Single-residue mutations of a two-helix minibinder against the C-terminal domain of the Bacillus toxin YqcG

The target was the C-terminal domain-containing protein of toxin YqcG from Bacillus, and the binder was a minibinder of 63 residues. All structures and all effects on binding described here were computed; none was measured in an experiment.

Target sequence: MLFYCEGLRLQHRVTGDIPKGYYQDVNGKWHRPDGGYASNKEVGLPELSGSTKRLEYMGSTPSKASRTGKEVIERMKNEDPPKIRTVRGKTEFLDGNNKWRPLSEADMAHKIDAVTWWNEVGRKYGPKSKEVRDWMRDPDNYYLEHYSKNRSEGASLGQTYLPPDN

Starting binder sequence: NEEEDDEEFLEETLRVLRLAKRLYQAARRNGDGVDEEEYWRIMEMQFRVARELEEELREYRAQ

Co-folded model of the target and the binder:
Amino acid sequence: MLFYCEGLRLQHRVTGDIPKGYYQDVNGKWHRPDGGYASNKEVGLPELSGSTKRLEYMGSTPSKASRTGKEVIERMKNEDPPKIRTVRGKTEFLDGNNKWRPLSEADMAHKIDAVTWWNEVGRKYGPKSKEVRDWMRDPDNYYLEHYSKNRSEGASLGQTYLPPDN
Amino acid sequence: NEEEDDEEFLEETLRVLRLAKRLYQAARRNGDGVDEEEYWRIMEMQFRVARELEEELREYRAQ
């Protein structure tokens, strides 16, 4: 039941203010100057702006608590040697620099950047198509990485989400 | 299972649709034509995706 407004015309508007030192990664997520994730509210943007193409085309990265996230964690527990451990009651994971980190500080990282896969493969199938959904929820496309390192190479390489080509 | 995953996608798509509608209405109230056009496009895209997912779920459940 989509709401439709008749007779609308485009108007020129000033973009919203971004706090000093904040930046956007290649996945469209905002960061504080120290590298930690920022909320849209924190940067003075509506909840949807800043990451709209990723959310629009592919949806959210699965959380560690999702089926996909649980399968990634289980895979890492069963690796030889294991990449998940418990030390004095705290669960840790082995990050990409071979450092043990608290599991709470892990992000679900793509083995191939989402923007790269979208531009090369996903856009031909269309936004949230079965092929895109399958890719986004496939545990084999993820690993755990520490949030401080989890920057996408795509933004540094100038990649942006291209429009659907389906 | 695949149906359960698609239901989660539909729920998220509907959440994005509702959020885009609120932002569209706010952009209209503020006279922000660039944001208004962008949120309208997002609403249309997510509505089409939601409709397609609902159709796929109905076909799955009819089997």

The starting design was modelled as two helices joined by a short loop, with both helices lying against the target. At the beginning of helix 1, the binder's Glu2, Asp5 and Asp6 formed salt bridges with a basic patch of the target made up of Arg67, Lys130, Arg133 and Arg137. Further along, the binder's Glu12 hydrogen-bonded to the target's Ser60, and Leu19 and Leu23 rested on the target's Leu48. In helix 2, the binder's Tyr39 and Ile42 also met Leu48, Arg41 paired with the target's Glu56, and Met45 and Val49 covered the target's Pro127. Each mutant below carried one mutation and was compared with the parent sequence, meaning the best design up to that point.

1. Against the target, A20G was predicted to make for a much worse binder. Ala20 sits in the middle of helix 1, where its small side chain came only marginally close to the target's Leu48. With glycine there, the model no longer placed the binder with confidence, so no new contacts can be described. Since little direct contact was at stake, the likeliest reason is that glycine, lacking a side chain, made the helix more flexible. The parent sequence was kept.

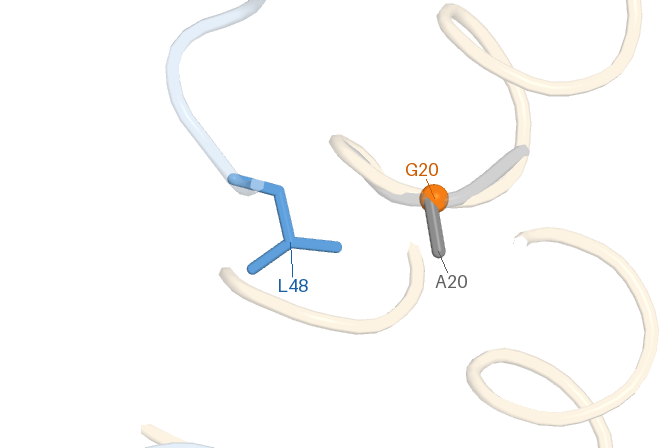
Close-up of A20G laid onto the earlier design's pose, with the old side chain in gray, the new one in orange and the target's Leu48 in blue. In every panel, a dashed line is a polar contact in that particular model; only those that persist from model to model count as bonds in the text.

2. With V16L in place, binding was predicted to rise sharply. Val16, in helix 1, had no lasting contact with the target. The leucine that replaced it lay against the target's Leu55 and Glu56. The longer hydrophobic side chain probably reached a surface that valine was too short to touch. V16L was carried forward into the parent sequence.

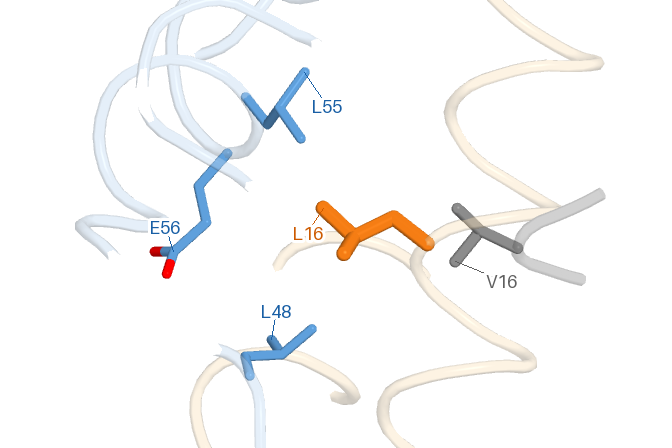
Close-up of V16L with the target's Leu48, Leu55 and Glu56.

3. Basically, E12H pushed predicted binding steeply downward. Glu12, in helix 1, had rested against the target's Ser60, and its side chain had hydrogen-bonded to the backbone of that residue. With histidine, a confident placement of the binder was lost, and these contacts could not be relied upon. The inference is that histidine, which differs in shape and lacks the negative charge, was a poor substitute for glutamate here. The mutation was not kept.

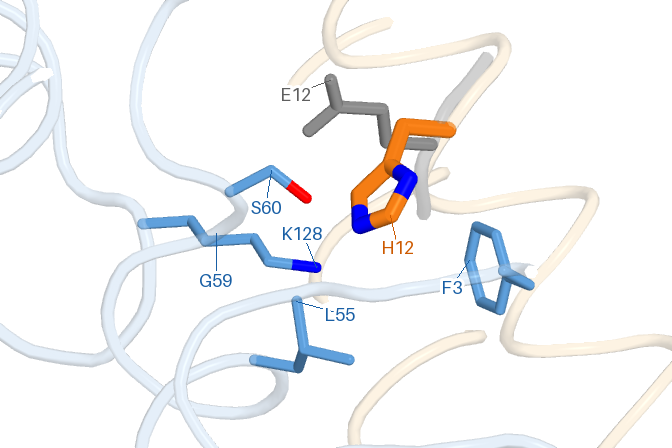
Close-up of E12H laid onto the earlier design's pose, with the target's Phe3, Leu55, Gly59, Ser60 and Lys128.

4. With N30S, the predicted hold of the binder on the target was essentially unchanged. Asn30 lies at the end of helix 1, and it had rested against the target's Leu45. The shorter serine only skirted the target's Gln24, Trp30 and Leu45. Both side chains are small and polar, which may be why the exchange cost so little. The parent sequence stayed as it was, with Asn30.

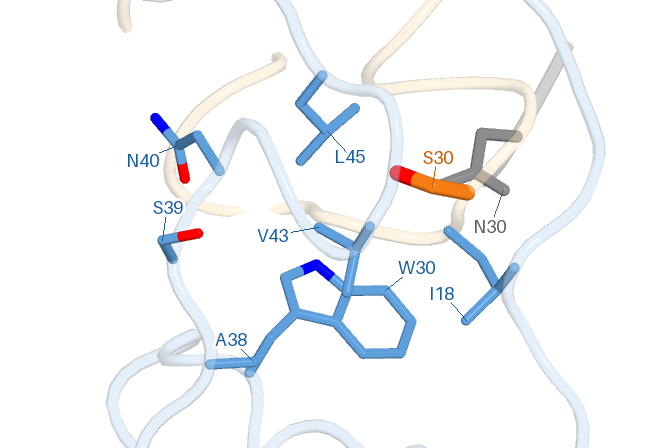
Close-up of N30S with the target's Ile18, Trp30, Ala38, Ser39, Asn40, Val43 and Leu45.

5. Taken alone, the A27T mutant may well bind the target far less tightly than the parent sequence, according to the prediction. Ala27, near the end of helix 1, had made only slight contact with the target's Asn40. Once threonine was introduced, the model gave no trustworthy arrangement of the two proteins. Threonine is bulkier than alanine, and the added size may not have been accommodated, although the contacts themselves do not settle the matter. Ala27 was retained.

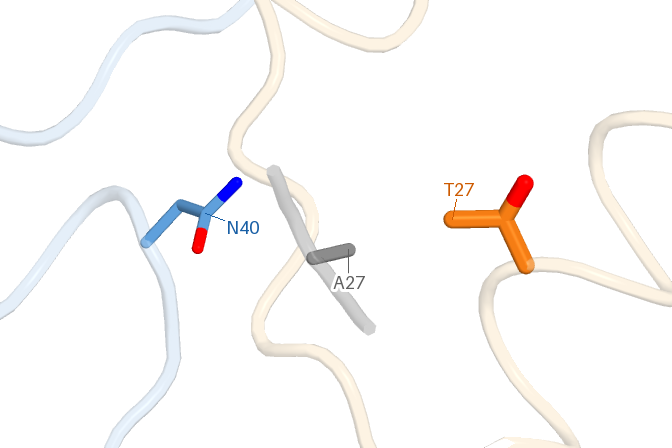
Close-up of A27T laid onto the earlier design's pose, with the target's Asn40.

6. Entry note: the D5E mutant of this binder was predicted to bind the target more tightly than the parent sequence. Asp5, near the start of helix 1, already formed salt bridges with the target's Arg67 and Arg137 and lay against Arg137. Glutamate kept both salt bridges and lay against both arginines. Elsewhere, the binder's Leu23 gained a contact with the target's Leu10. The negative charge was preserved, so the extra length of glutamate probably accounts for the broader contact. D5E joined V16L in the parent sequence.

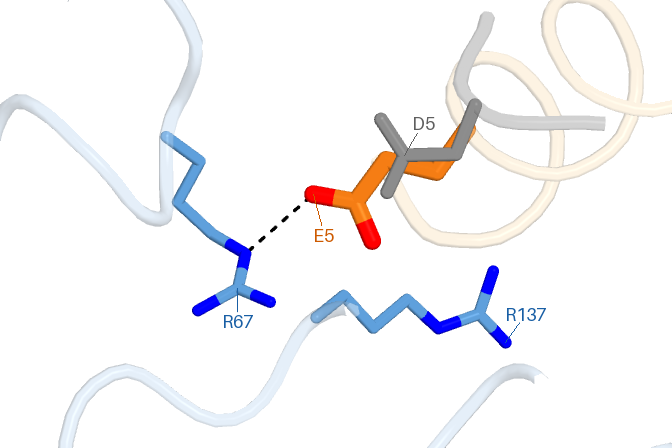
Close-up of D5E with the target's Arg67 and Arg137.

7. Against the target, Y39F was predicted to make for a much worse binder. Tyr39, in helix 2, rested on the target's Leu48, and so did the phenylalanine that replaced it. The binder nevertheless shifted on the target, and its Leu23 lost contact with the target's Leu10. The two side chains differ only by a hydroxyl group, so the loss of that polar group is the probable cause, though the listed contacts do not show what it had been doing. Tyr39 was kept.

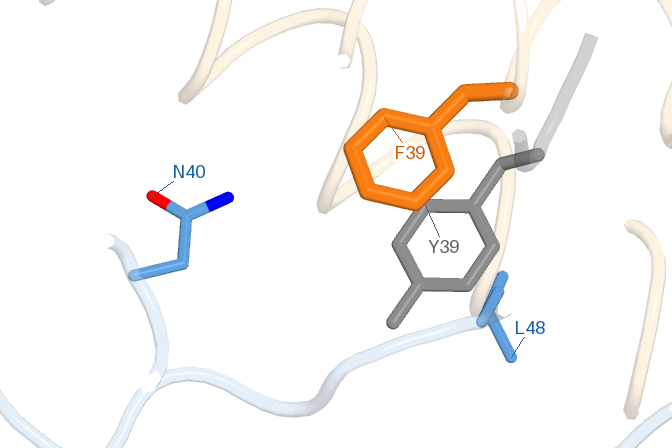
Close-up of Y39F with the target's Asn40 and Leu48.

8. With V49L in place, binding was predicted to fall. Val49, in helix 2, lay against the target's Pro127 and Lys128, and leucine touched the same two residues. The recorded loss was elsewhere: the binder's Glu12 no longer rested against the target's Leu55. The larger side chain may have fitted less well between the two proteins, but the contacts give only a partial explanation. The parent sequence kept Val49.

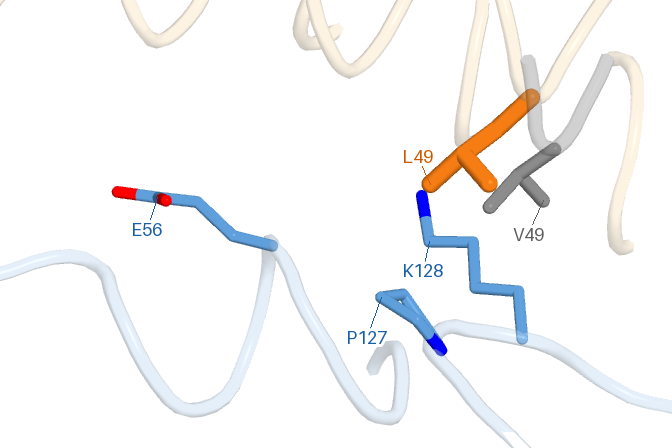
Close-up of V49L with the target's Glu56, Pro127 and Lys128.

9. Basically, G31F pushed predicted binding steeply downward. Gly31 is in the loop between the helices, where it came only marginally near the target's Lys29 and Tyr37. With phenylalanine, the binder could no longer be placed with confidence. A large aromatic ring in place of a residue with no side chain was probably too bulky for this tight connection. Gly31 was kept.

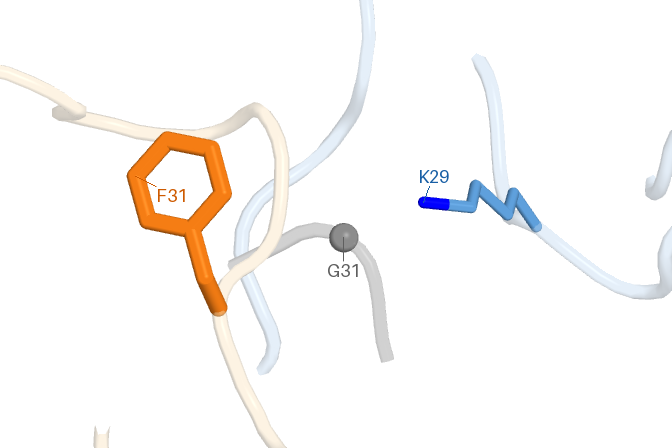
Close-up of G31F laid onto the earlier design's pose, with the target's Lys29.

10. With E38V, the predicted hold of the binder on the target loosened. Glu38, in helix 2, sat close to the target's Glu56, an apparently unfavorable pairing of like charges. Valine removed that repulsion but found no lasting contact of its own. The binder also shifted: its Leu23 left the target's Leu10, and the side chain of its Asp32 lost a hydrogen bond to the backbone of the target's Asn40. These losses may have outweighed the relief of repulsion. Glu38 remained.

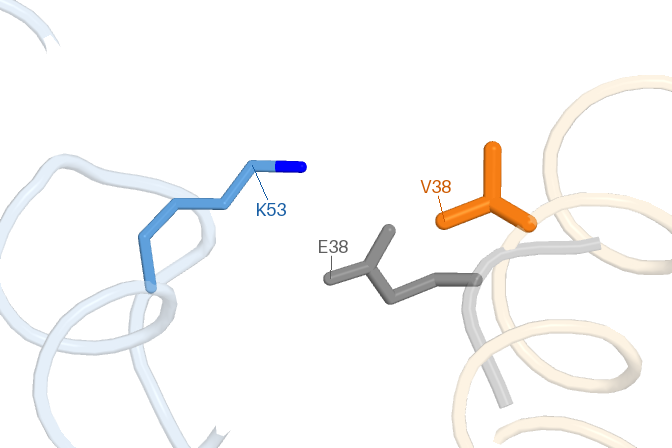
Close-up of E38V with the target's Lys53.

11. Taken alone, the E5L mutant may well bind the target less tightly than the parent sequence, according to the prediction. Glu5 had formed salt bridges with the target's Arg67 and Arg137 and lain against both. Leucine kept only the contact with Arg137. The binder's Glu2 also lost a salt bridge with Arg137, and its Leu23 lost contact with the target's Leu10. An uncharged side chain cannot pair with arginine, which is the likely reason for the decline. Glu5 was retained.

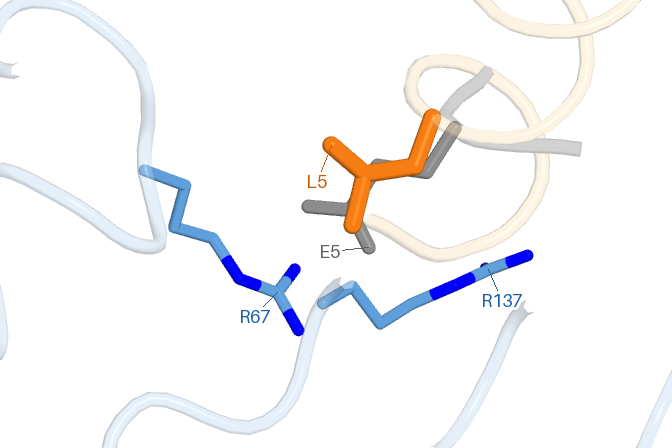
Close-up of E5L with the target's Arg67 and Arg137.

12. Entry note: the I42F mutant of this binder was predicted to bind the target less tightly than the parent sequence. Ile42, in helix 2, had rested against the target's Glu56; phenylalanine touched both Glu56 and Leu48. As the binder shifted, its Glu2 reached the target's Arg137, its Glu12 formed a salt bridge with Lys128, and its Met45 met Glu56. In exchange, Leu16 left Glu56, Asp32 lost its hydrogen bond to the backbone of Asn40, and Glu38 moved away from the like charge of Glu56. The bulkier ring probably disturbed the fit more than its added contacts repaid. Ile42 was kept.

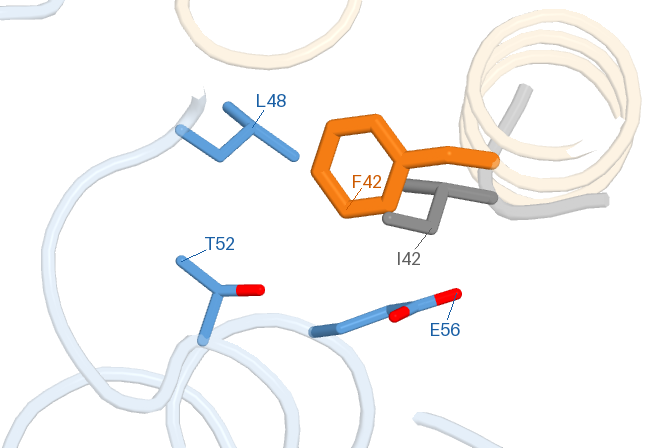
Close-up of I42F with the target's Leu48, Thr52 and Glu56.

13. Against the target, E12H, now tested alongside V16L and D5E, was predicted to make for a much worse binder. In this parent sequence, Glu12 lay against the target's Leu55, Gly59 and Ser60, and its side chain hydrogen-bonded to both the backbone and the side chain of Ser60. With histidine, the model again failed to settle on a confident placement. The same change of shape and charge is the probable cause, and neither D5E nor V16L compensated for it. Glu12 was kept.

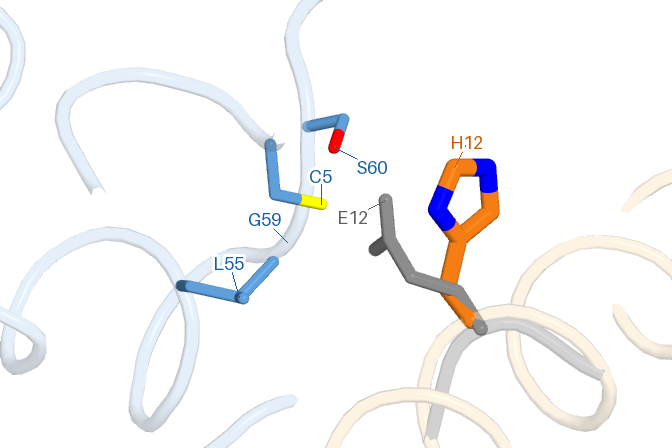
Close-up of E12H laid onto the earlier design's pose, with the target's Cys5, Leu55, Gly59 and Ser60.

14. With G31Y in place, binding was predicted to fall sharply. Gly31 still made only slight contact with the target's Lys29 and Tyr37 from the loop. Tyrosine, like phenylalanine before it, left the binder without a reliable position. Its hydroxyl group did not help, which suggests that bulk, rather than a lack of polarity, was the obstacle. Gly31 stayed in the parent sequence.

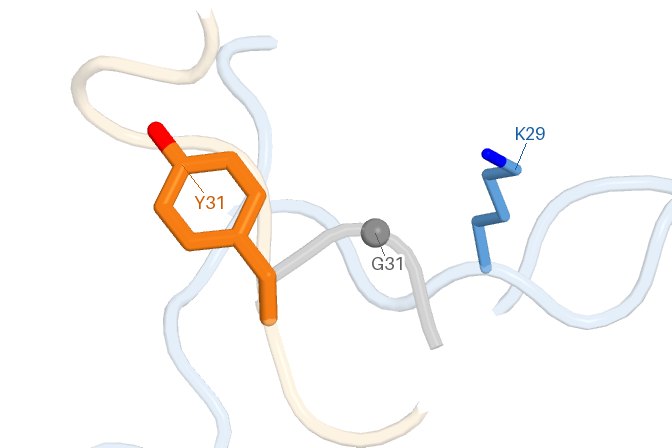
Close-up of G31Y laid onto the earlier design's pose, with the target's Lys29.

15. Basically, L19D pushed predicted binding upward. Leu19, in helix 1, had rested against the target's Phe3, whereas the aspartate came only marginally close to Leu48. The mutation therefore gave up a hydrophobic contact of its own. Contacts were gained around it: the binder's Leu16 met the target's Leu48, Leu23 met Glu47, and Glu2 lay against Arg137. The smaller aspartate may have let the neighboring leucines settle closer, although the contacts do not prove this. L19D was carried forward with V16L and D5E.

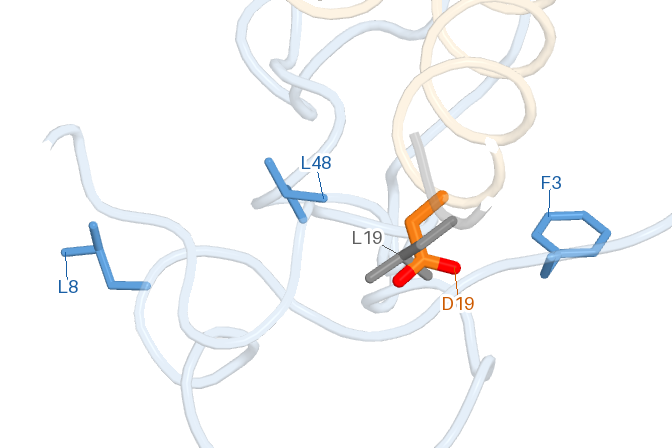
Close-up of L19D with the target's Phe3, Leu8 and Leu48.

16. With R22I, the predicted hold of the binder on the target was essentially unchanged. Arg22, in helix 1, had no lasting contact with the target, while isoleucine lay against Pro46. The binder shifted, bringing its Asp19 against Pro46, its Leu23 against Leu45 and its Asn30 into a hydrogen bond with Gln24. However, Leu23 lost Glu47, and Asn30 lost both its packing against Trp30 and its hydrogen bond to the backbone of that residue. The new hydrophobic contact was probably offset by these losses. Arg22 was kept.

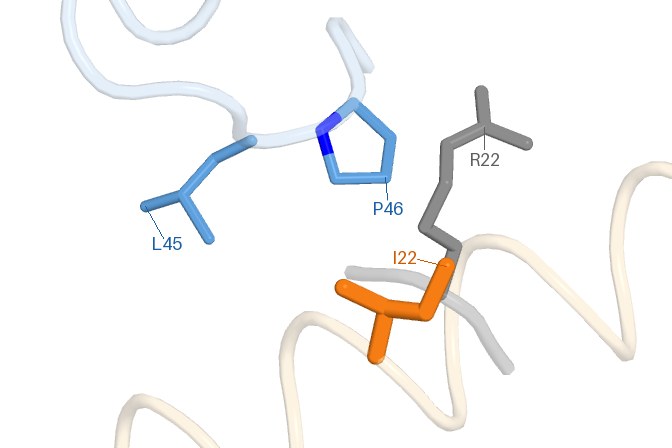
Close-up of R22I with the target's Leu45 and Pro46.

17. Taken alone, the A26V mutant may well bind the target about as tightly as the parent sequence, according to the prediction. Ala26, in the later part of helix 1, came only marginally near the target's Asn40, and valine made no lasting contact at all. With so little interaction before or after, the modest increase in size probably had nothing to act upon. The parent sequence was left unchanged.

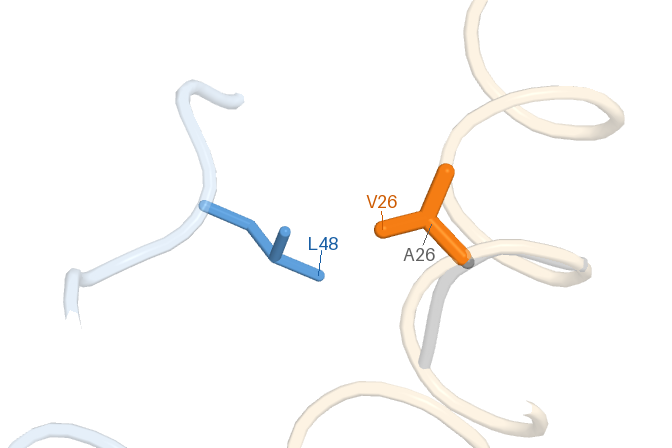
Close-up of A26V, with the old binder laid onto the new pose and the target's Leu48 shown.

The best design overall was therefore the parent sequence carrying V16L, D5E and L19D, which was predicted to bind far better than the starting design.

Final binder sequence: NEEEEDEEFLEETLRLLRDAKRLYQAARRNGDGVDEEEYWRIMEMQFRVARELEEELREYRAQ

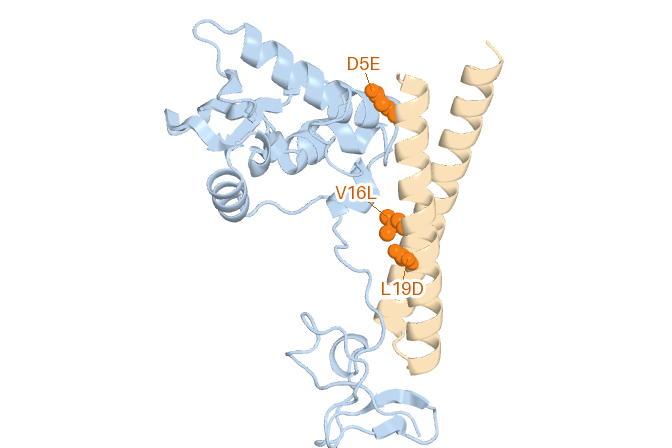
The whole final complex, with the target in pale blue, the binder in pale orange and the side chains that differ from the starting design shown as orange spheres.

In its modelled complex, Glu2, Glu5 and Asp6 of the binder engaged the target's basic patch, Glu12 held Ser60, and Leu16 and Leu23 covered the area around Leu48. Helix 2 contributed Tyr39 on Leu48, Arg41 paired with Glu56, and Met45 and Val49 against Pro127.

Taken together, the predictions favor a binder that presents acidic side chains to the target's Arg67, Lys130, Arg133 and Arg137. At position 5, glutamate was preferred to aspartate, and both acidic residues belonged to better designs than leucine did. Position 12 favored glutamate beside Ser60, with histidine failing in two backgrounds. Position 16 favored leucine over valine, for contact with Leu48, Leu55 and Glu56. Position 19 favored aspartate over leucine, a reminder that more hydrophobic contact is not always better. In helix 2, the predictions favored keeping Tyr39, Ile42 and Val49 over the close relatives tested, and Glu38 over valine despite its nearness to Glu56. Added bulk is best avoided at Gly31, where both aromatic residues failed, and apparently at Ala27, while Ala20 should not be reduced to glycine. Positions 22, 26 and 30 tolerated the single substitutions tried, so they offer more freedom but showed no gain. The salt bridges of Arg41 and Glu56 and the hydrogen bonds of Gln46 were never tested by mutation, so their importance rests on the modelled contacts alone.